# Shaping a minibinder for a PIN domain-containing protein

The site on this PIN domain-containing protein poses a problem of mixed chemistry: oily and aromatic side chains lie among acidic and basic ones. A binder has to cover the former while leaving the charges with either water or a partner. The candidate here is a helical minibinder of 75 residues.

Every structure, and every verdict on binding, comes from computation rather than measurement.

Target sequence: MKLLLDTSFILELKKKNEMAIDALRRESEEAEDILVSSLTEYELLVGAYYLWLKKRDAGEKIWLDNLLTWLTVRELDERAIKRAAEIRAEALMEGVVLPDMDLLIAVTAEPPAKLLTFDEDHEKMKKLLEKKGVKVLFLNLKQS

Starting binder: MEKLEEKLEKLQEFPEVGKEMKKMFKELRKEAKKSGDKDFERILRELFKIFVDMLIEFIDLLDEFEEALKEEEEE

The two are predicted to dock like this:
């Protein structure tokens, strides 16, 4: 089983949110690797570069660079693109348009995988992801 | 100043350790899968839990490292 952390989960780890820390510790017991999509890296870099341009503050870039050395950054390959396309097409058949960035992040890991997220958009596509071997663990900040 | 130097030394060690441990895990998991040795697989899972504990400690330290570097640059 591989764990996949999305952007929202990484941001809560930065805040030292105990819900995120506890979930990471618990879910890693059966995990063999911890992955992050290159799309999540992109989103975090936008924030880091914006902070540098606005305030000349390198702190977010330093934080991100050091954290990512512990994680496996995974790029979207052809198989992931096909999984996302199948899911998006199935949703369209039901009249539902899924958000592309969240979907592409979620399929970045080869199945079997478990996505850890605080983002409701991932929870809303959970059934479609599970058909492709991606489980979703949605953590709700409102319950903390 | 001594507090800053102590934190910087710790932070430099942890990122390299994490990277090297991940390389080790990839290679050892390939060997364990080929052999089918269940005791070897169990030991690797226990070592990965330790790796995650180290990562969690590293996350706790990163904020202090980030702040220390910003203070040094502004002076």
């Amino acid at each position: 089983m591989k764990l996949l952390l999305d952007t929202s989960f990484i941001l809560e780890l930065k805040k030292k949110n105990e819900m995120a820390i506890d979930a990471l510790r618990r879910e890693s017991e059966e995990a063999e690797d911890i992955l992050v999509s290159s799309l999540t890296e992109y989103e975090l870099l936008v924030g880091a570069y914006y902070l540098w341009l606005k305030k000349r503050d390198a702190g977010e870039k330093i934080w991100l660079d050091n954290l990512l050395t512990w994680l496996t950054v995974r790029e979207l390959d052809e198989r992931a693109i096909k999984r996302a396309a199948e899911i998006r097409a199935e949703a369209l058949m039901e009249g539902v348009v899924l958000p592309d960035m969240d979907l592409l992040i979620a399929v970045t890991a080869e199945p079997p995988a478990k996505l850890l997220t605080f983002d409701e958009d991932h929870e809303k596509m959970k059934k479609l992801l599970e058909k492709k071997g991606v489980k979703v663990l949605f953590l709700n900040l409102k319950q903390s | 100043m001594e507090k800053l130097e102590e934190k910087l030394e710790k932070l430099q060690e942890f990122p390299e350790v994490g990277k090297e441990m991940k390389k080790m895990f990839k290679e050892l998991r390939k060997e364990a899968k080929k052999s089918g040795d269940k005791d070897f697989e169990r030991i690797l899972r226990e070592l990965f839990k330790i790796f995650v504990d180290m990562l969690i400690e590293f996350i706790d330290l990163l904020d202090e490292f980030e702040e220390a570097l910003k203070e040094e640059e502004e002076e």

Each design alters the template, the best binder so far. Swapped residues are always the binder's, and three-letter names refer to the target unless marked otherwise.

## 1. Positions 52, 54 and 63

Problem: On the binder's second helix, valine 52 touches Ser28, methionine 54 lies against Trp70, and aspartate 63 forms a salt bridge with Lys16. Is swapping valine 52 to phenylalanine, methionine 54 to valine and aspartate 63 to glutamine predicted to give tighter binding?

Solution: No, it is predicted to bind far worse, and no reliable complex emerges. Crowding, shorter reach and a lost charge are all possible causes.

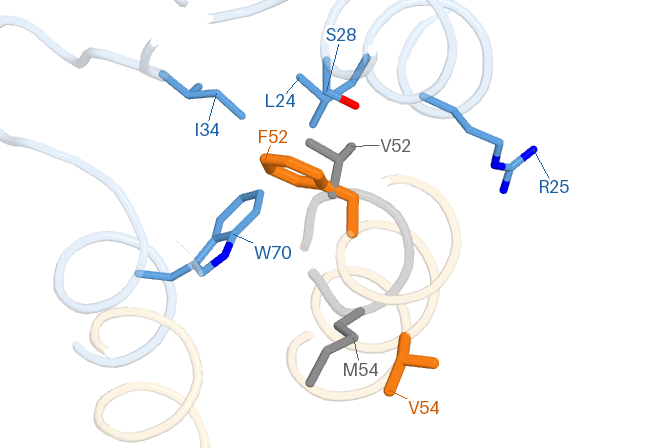
Valine 52 to phenylalanine and methionine 54 to valine near Ser28 and Trp70, with old side chains gray, new ones orange and target residues blue. Only one of the repeated predictions is pictured each time, with dashes for its possible hydrogen bonds; the description keeps to bonds found in a majority of the models.

## 2. Positions 52, 63 and 70

Problem: Valine 52 meets Ser28, aspartate 63 pairs with Lys16, and lysine 70 pairs with Asp57. How does swapping valine 52 to histidine, aspartate 63 to glutamine and lysine 70 to asparagine fare?

Solution: It is predicted to fare far worse, again without a trustworthy placement. Neutral amides cannot form salt bridges and histidine is bulkier than valine, but the blame cannot be divided.

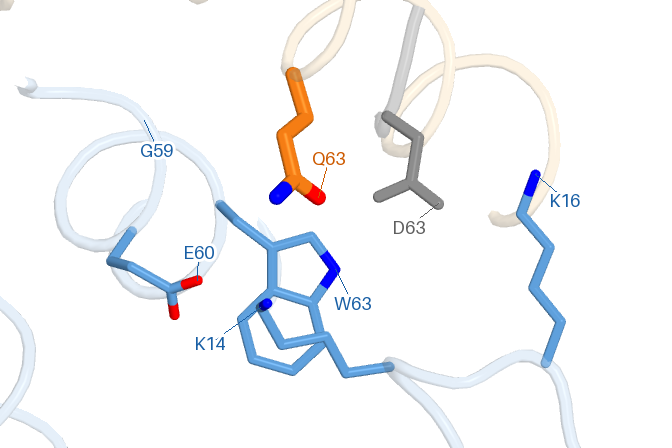
Aspartate 63 to glutamine, with Lys14, Lys16 and Trp63.

## 3. Position 22

Problem: Lysine 22, on the first helix, pairs with Asp33, hydrogen-bonds to Thr72 and touches Trp70 and Leu71. Does lysine 22 to tyrosine compromise recognition?

Solution: Yes, predicted recognition suffers. Tyrosine hydrogen-bonds to Asp33 and touches Thr72 but loses Trp70 and Leu71. A rigid, neutral ring may follow this surface less well than a flexible, positive chain.

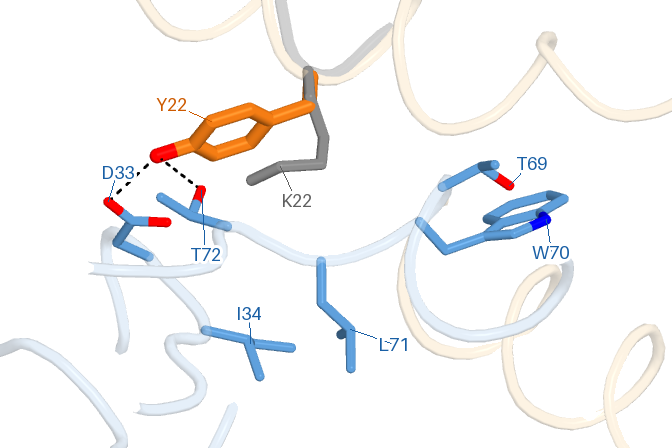
Lysine 22 to tyrosine, with Asp33, Trp70, Leu71 and Thr72.

## 4. Positions 51 and 55

Problem: Phenylalanine 51 and leucine 55 both rest against Trp70. Is a design swapping phenylalanine 51 to leucine and leucine 55 to threonine worth synthesizing?

Solution: No, expected binding is far worse, and the binder finds no dependable position. Both side chains shrink and one turns polar, which probably leaves the tryptophan poorly covered.

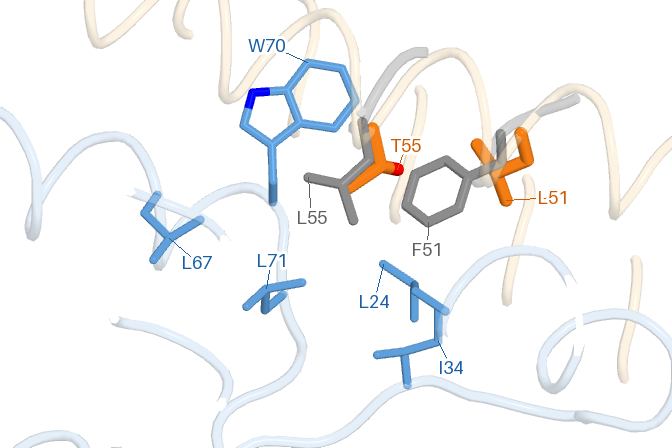
Phenylalanine 51 to leucine and leucine 55 to threonine, with Leu67, Trp70 and Leu71.

## 5. Position 54

Problem: Methionine 54 also borders Trp70. How does methionine 54 to arginine compare with the template?

Solution: It fares about equally in the prediction and is not kept. Arginine still touches Trp70, its long stem probably standing in for methionine.

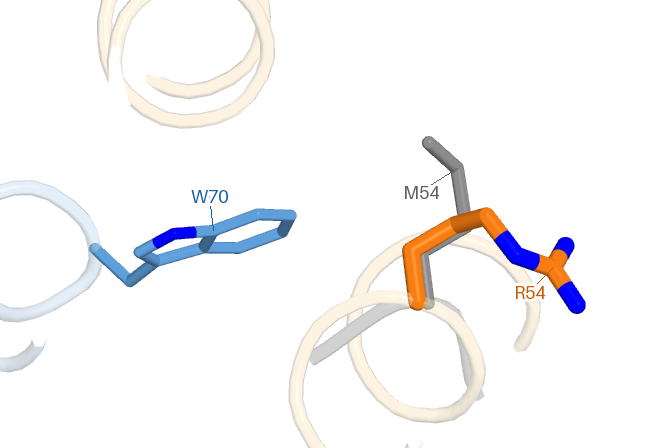
Methionine 54 to arginine beside Trp70.

## 6. Positions 15 and 22

Problem: Proline 15 touches Asn66, while lysine 22 contacts Asp33 and the stretch from Trp70 to Thr72. Does swapping proline 15 to arginine and lysine 22 to arginine compromise recognition?

Solution: No, modelled recognition improves, and this becomes the template. Arginine 15 hydrogen-bonds to Asn66 and reaches Thr69. Arginine 22 gives up Asp33 and Thr72, keeps Trp70 and Leu71, and bonds to the Thr69 backbone. The binder's Lys33 also pairs with Glu32. Long hydrogen-bond donors seem to suit this end of the target helix, though neither swap is tested alone.

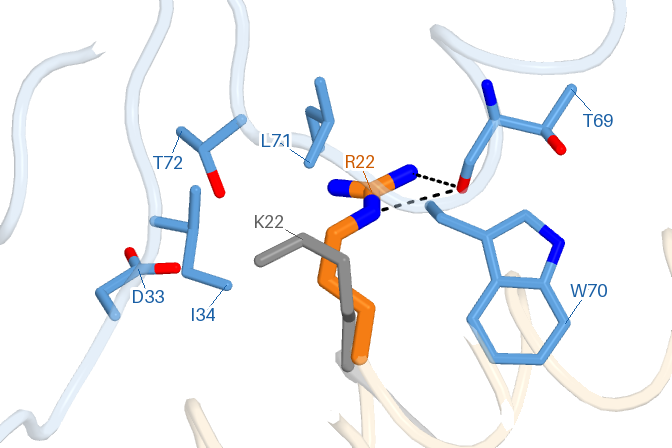
Lysine 22 to arginine, with Asp33, Thr69, Trp70 and Leu71.

## 7. Position 25

Problem: Phenylalanine 25 has no lasting contact with the target. Is phenylalanine 25 to histidine worth making?

Solution: Probably not; predicted binding looks unchanged, so the template stands. Histidine touches Glu32 and the binder's Lys26 pairs with Asp33, while its Arg22 trades the Thr69 bond for one to Thr72. These shifts bring no clear net gain.

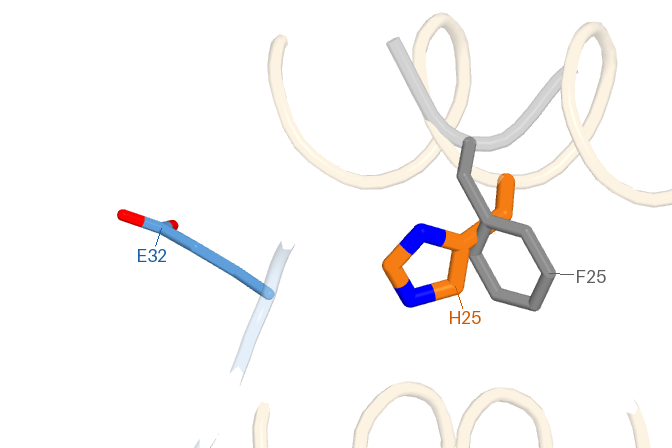
Phenylalanine 25 to histidine beside Glu32.

## 8. Position 42

Problem: Arginine 42, on the second helix, has no regular target partner. How does arginine 42 to glutamate fare?

Solution: About equally, by computation, and it is left behind. Glutamate finds no partner either, so the charge here probably matters little.

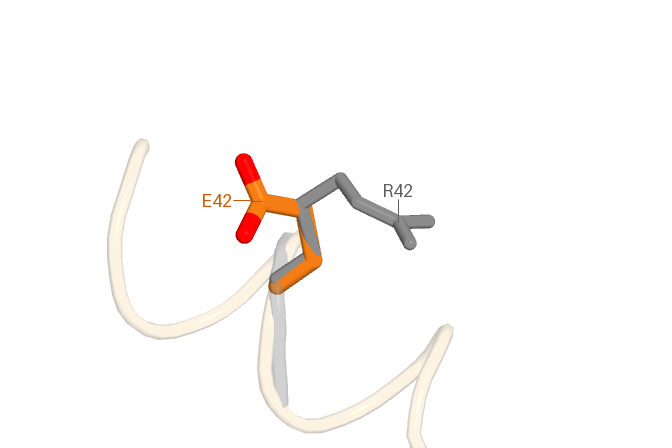
Arginine 42 to glutamate, with no target residue close enough to draw.

## 9. Positions 17, 29 and 45

Problem: Valine 17 makes no sustained target contact, arginine 29 touches Glu32 and bonds to its backbone, and arginine 45 grazes Glu29. Does swapping valine 17 to isoleucine, arginine 29 to tryptophan and arginine 45 to lysine compromise recognition?

Solution: No, predicted recognition improves, and all three swaps enter the template. Isoleucine stays clear of the target, tryptophan lies against Glu32 without the hydrogen bond, and lysine forms a salt bridge with Glu30. The broad ring and the new charge pair are both plausible contributors.

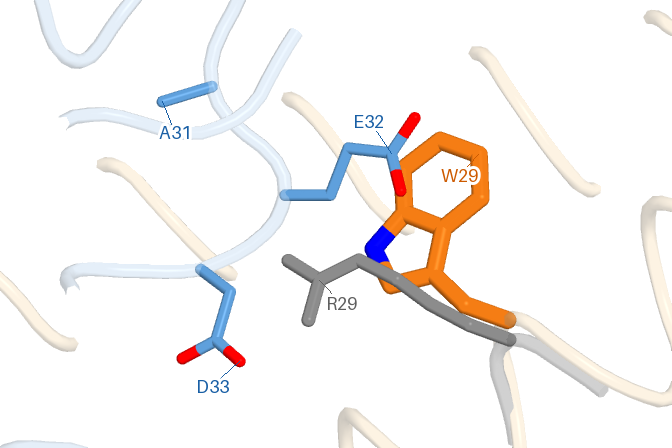
Arginine 29 to tryptophan, with Ala31, Glu32 and Asp33.

## 10. Positions 14, 26 and 63

Problem: Phenylalanine 14 brushes Trp70, lysine 26 skims Asp33 and Thr72, and aspartate 63 pairs with Lys16. Is swapping phenylalanine 14 to tyrosine, lysine 26 to isoleucine and aspartate 63 to arginine worthwhile?

Solution: Probably not; computed binding hardly moves, and none is kept. Tyrosine settles against Trp70, isoleucine remains marginal, and arginine touches Lys16 without a salt bridge. That bridge appears dispensable here, unless another swap masks its loss.

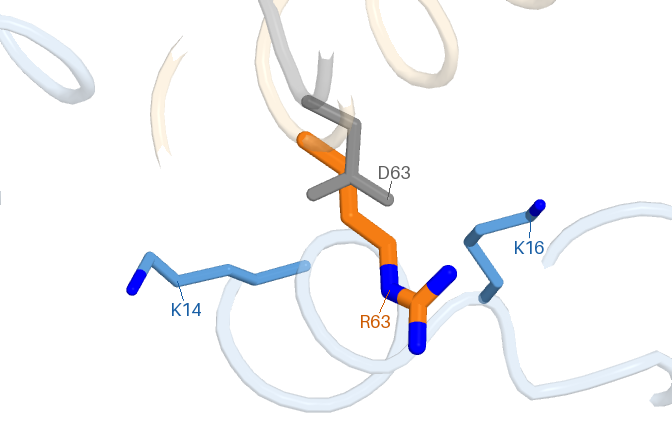
Aspartate 63 to arginine, with Lys14 and Lys16.

## 11. Positions 15 and 52

Problem: Arginine 15 touches Asn66 and Thr69, and valine 52 now touches Leu24 and Ser28. How does swapping arginine 15 to lysine and valine 52 to leucine fare?

Solution: It is predicted to fare worse. Lysine keeps only Thr69, leucine trades Leu24 for Ile34, and the binder's Phe48 loses Ser28. Every design enlarging position 52 has done worse, suggesting limited room, but each carries other swaps.

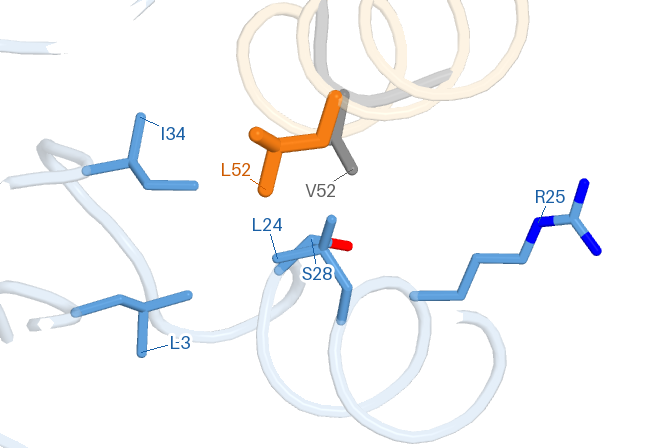
Valine 52 to leucine, with Leu24, Ser28 and Ile34.

## 12. Positions 53 and 56

Problem: Aspartate 53 forms a salt bridge with Arg25, and isoleucine 56 sits against Ile21 and Arg25. Does swapping aspartate 53 to serine and isoleucine 56 to valine compromise recognition?

Solution: No, modelled recognition is essentially unaffected, and the template stays. Serine hydrogen-bonds to Arg25 and valine keeps both neighbours, so the smaller residues seem to do much the same work.

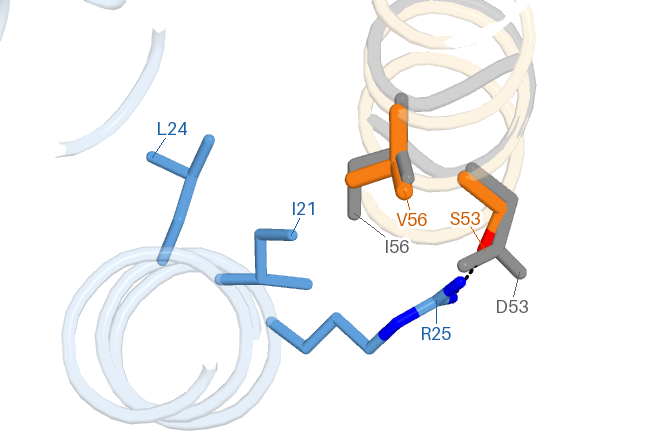
Aspartate 53 to serine and isoleucine 56 to valine, with Ile21, Leu24 and Arg25.

## 13. Position 66

Problem: Glutamate 66, late in the second helix, forms a salt bridge with Lys14. Is glutamate 66 to leucine worth synthesizing?

Solution: Yes, likely so: predicted binding improves, making this the template. Leucine gives up the bridge and nestles against Ile62 and Trp63. Covering these nonpolar side chains probably outweighs the charge pair. The swap also removes an acid that sat near Asp57 and Glu60 in the starting complex.

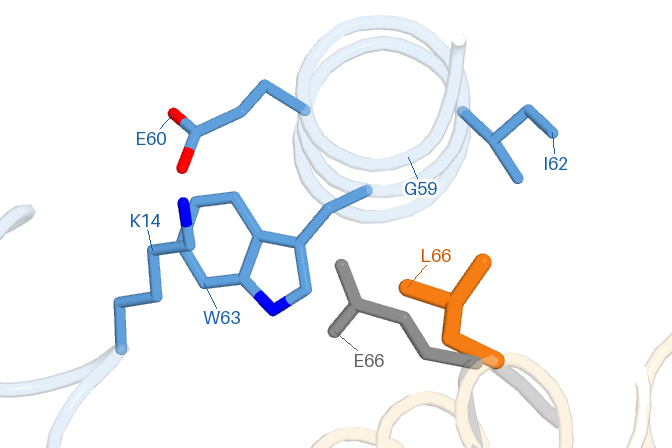
Glutamate 66 to leucine, with Lys14, Glu60, Ile62 and Trp63.

## 14. Positions 5 and 48

Problem: Glutamate 5 has no persistent target contact, while phenylalanine 48 spans Ser28 and Ala31 through Ile34. How does swapping glutamate 5 to isoleucine and phenylalanine 48 to methionine fare?

Solution: About equally in the model, and neither is adopted. Isoleucine finds no partner, and methionine retains only Ser28 and Ile34. The contacts do not explain why this smaller footprint costs so little.

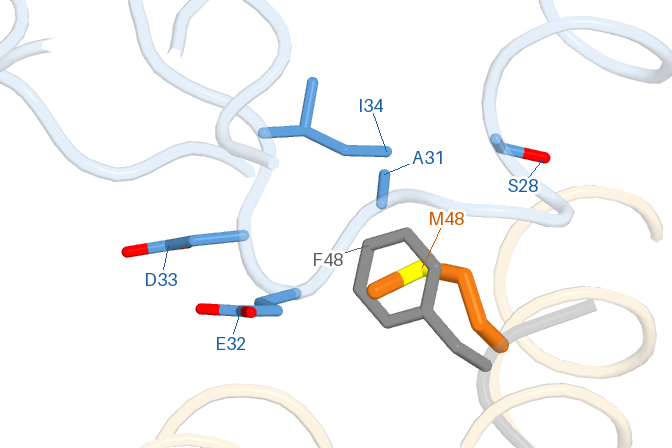
Phenylalanine 48 to methionine, with Ser28 and Ala31 through Ile34.

## 15. Position 58

Problem: Phenylalanine 58 lies against Asn66 and Trp70. Does phenylalanine 58 to isoleucine compromise recognition?

Solution: Yes, predicted recognition falls sharply. Isoleucine keeps Trp70 but loses Asn66, and the binder's Asp60 loses its bridge to Lys16. New backbone hydrogen bonds to Thr69 and Leu71 do not compensate. The flat ring probably fills space that a shorter, branched chain cannot.

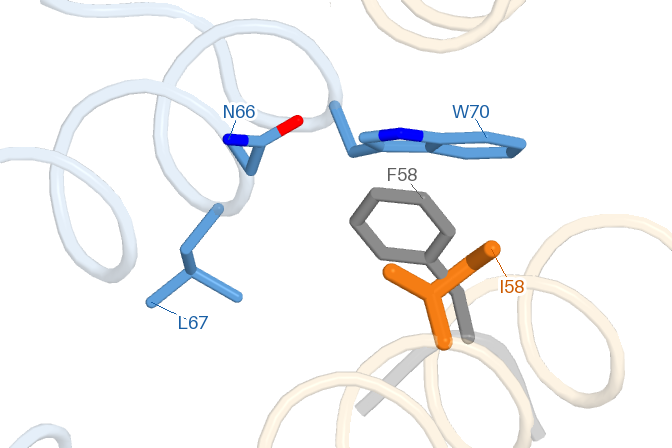
Phenylalanine 58 to isoleucine, with Asn66, Leu67 and Trp70.

## 16. Position 56

Problem: Isoleucine 56 touches Ile21 and Arg25. Is isoleucine 56 to leucine worth making?

Solution: Probably not; expected binding is about the same, and the template stands. Leucine keeps both contacts, suggesting that this spot accepts several aliphatic shapes.

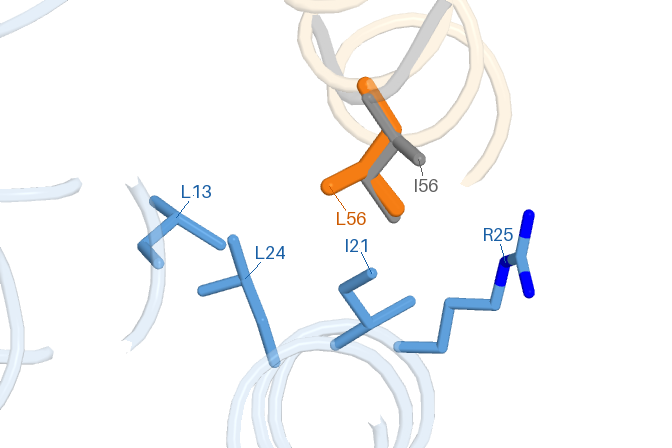
Isoleucine 56 to leucine, with Ile21, Leu24 and Arg25.

## What the target wants

The best binder is design 13, which also carries the swaps of designs 6 and 9. It is predicted to bind far better than the start, with a confidently modelled interface.

Final binder: MEKLEEKLEKLQEFREIGKEMRKMFKELWKEAKKSGDKDFERILKELFKIFVDMLIEFIDLLDEFLEALKEEEEE

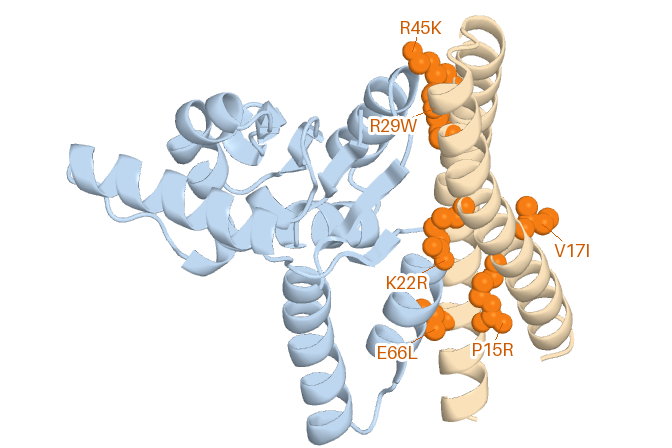
The final complex, target pale blue and binder pale orange, with side chains that differ from the start as orange spheres.

The predictions favor generous nonpolar cover for the target's Ile62, Trp63 and Trp70: phenylalanine at binder position 58, leucine at 66 and, on joint evidence, phenylalanine 51 and leucine 55. They also favor arginines at 15 and 22 near Thr69, and tryptophan 29 and lysine 45 facing Glu32 and Glu30, although these gains come in groups.

Other binder positions look more forgiving. Position 48 accepts methionine, 53 serine, 54 arginine, and 56 valine or leucine. The predictions argue against shrinking the side chains around the target's Trp70, placing tyrosine at 22 and, more tentatively, enlarging valine 52.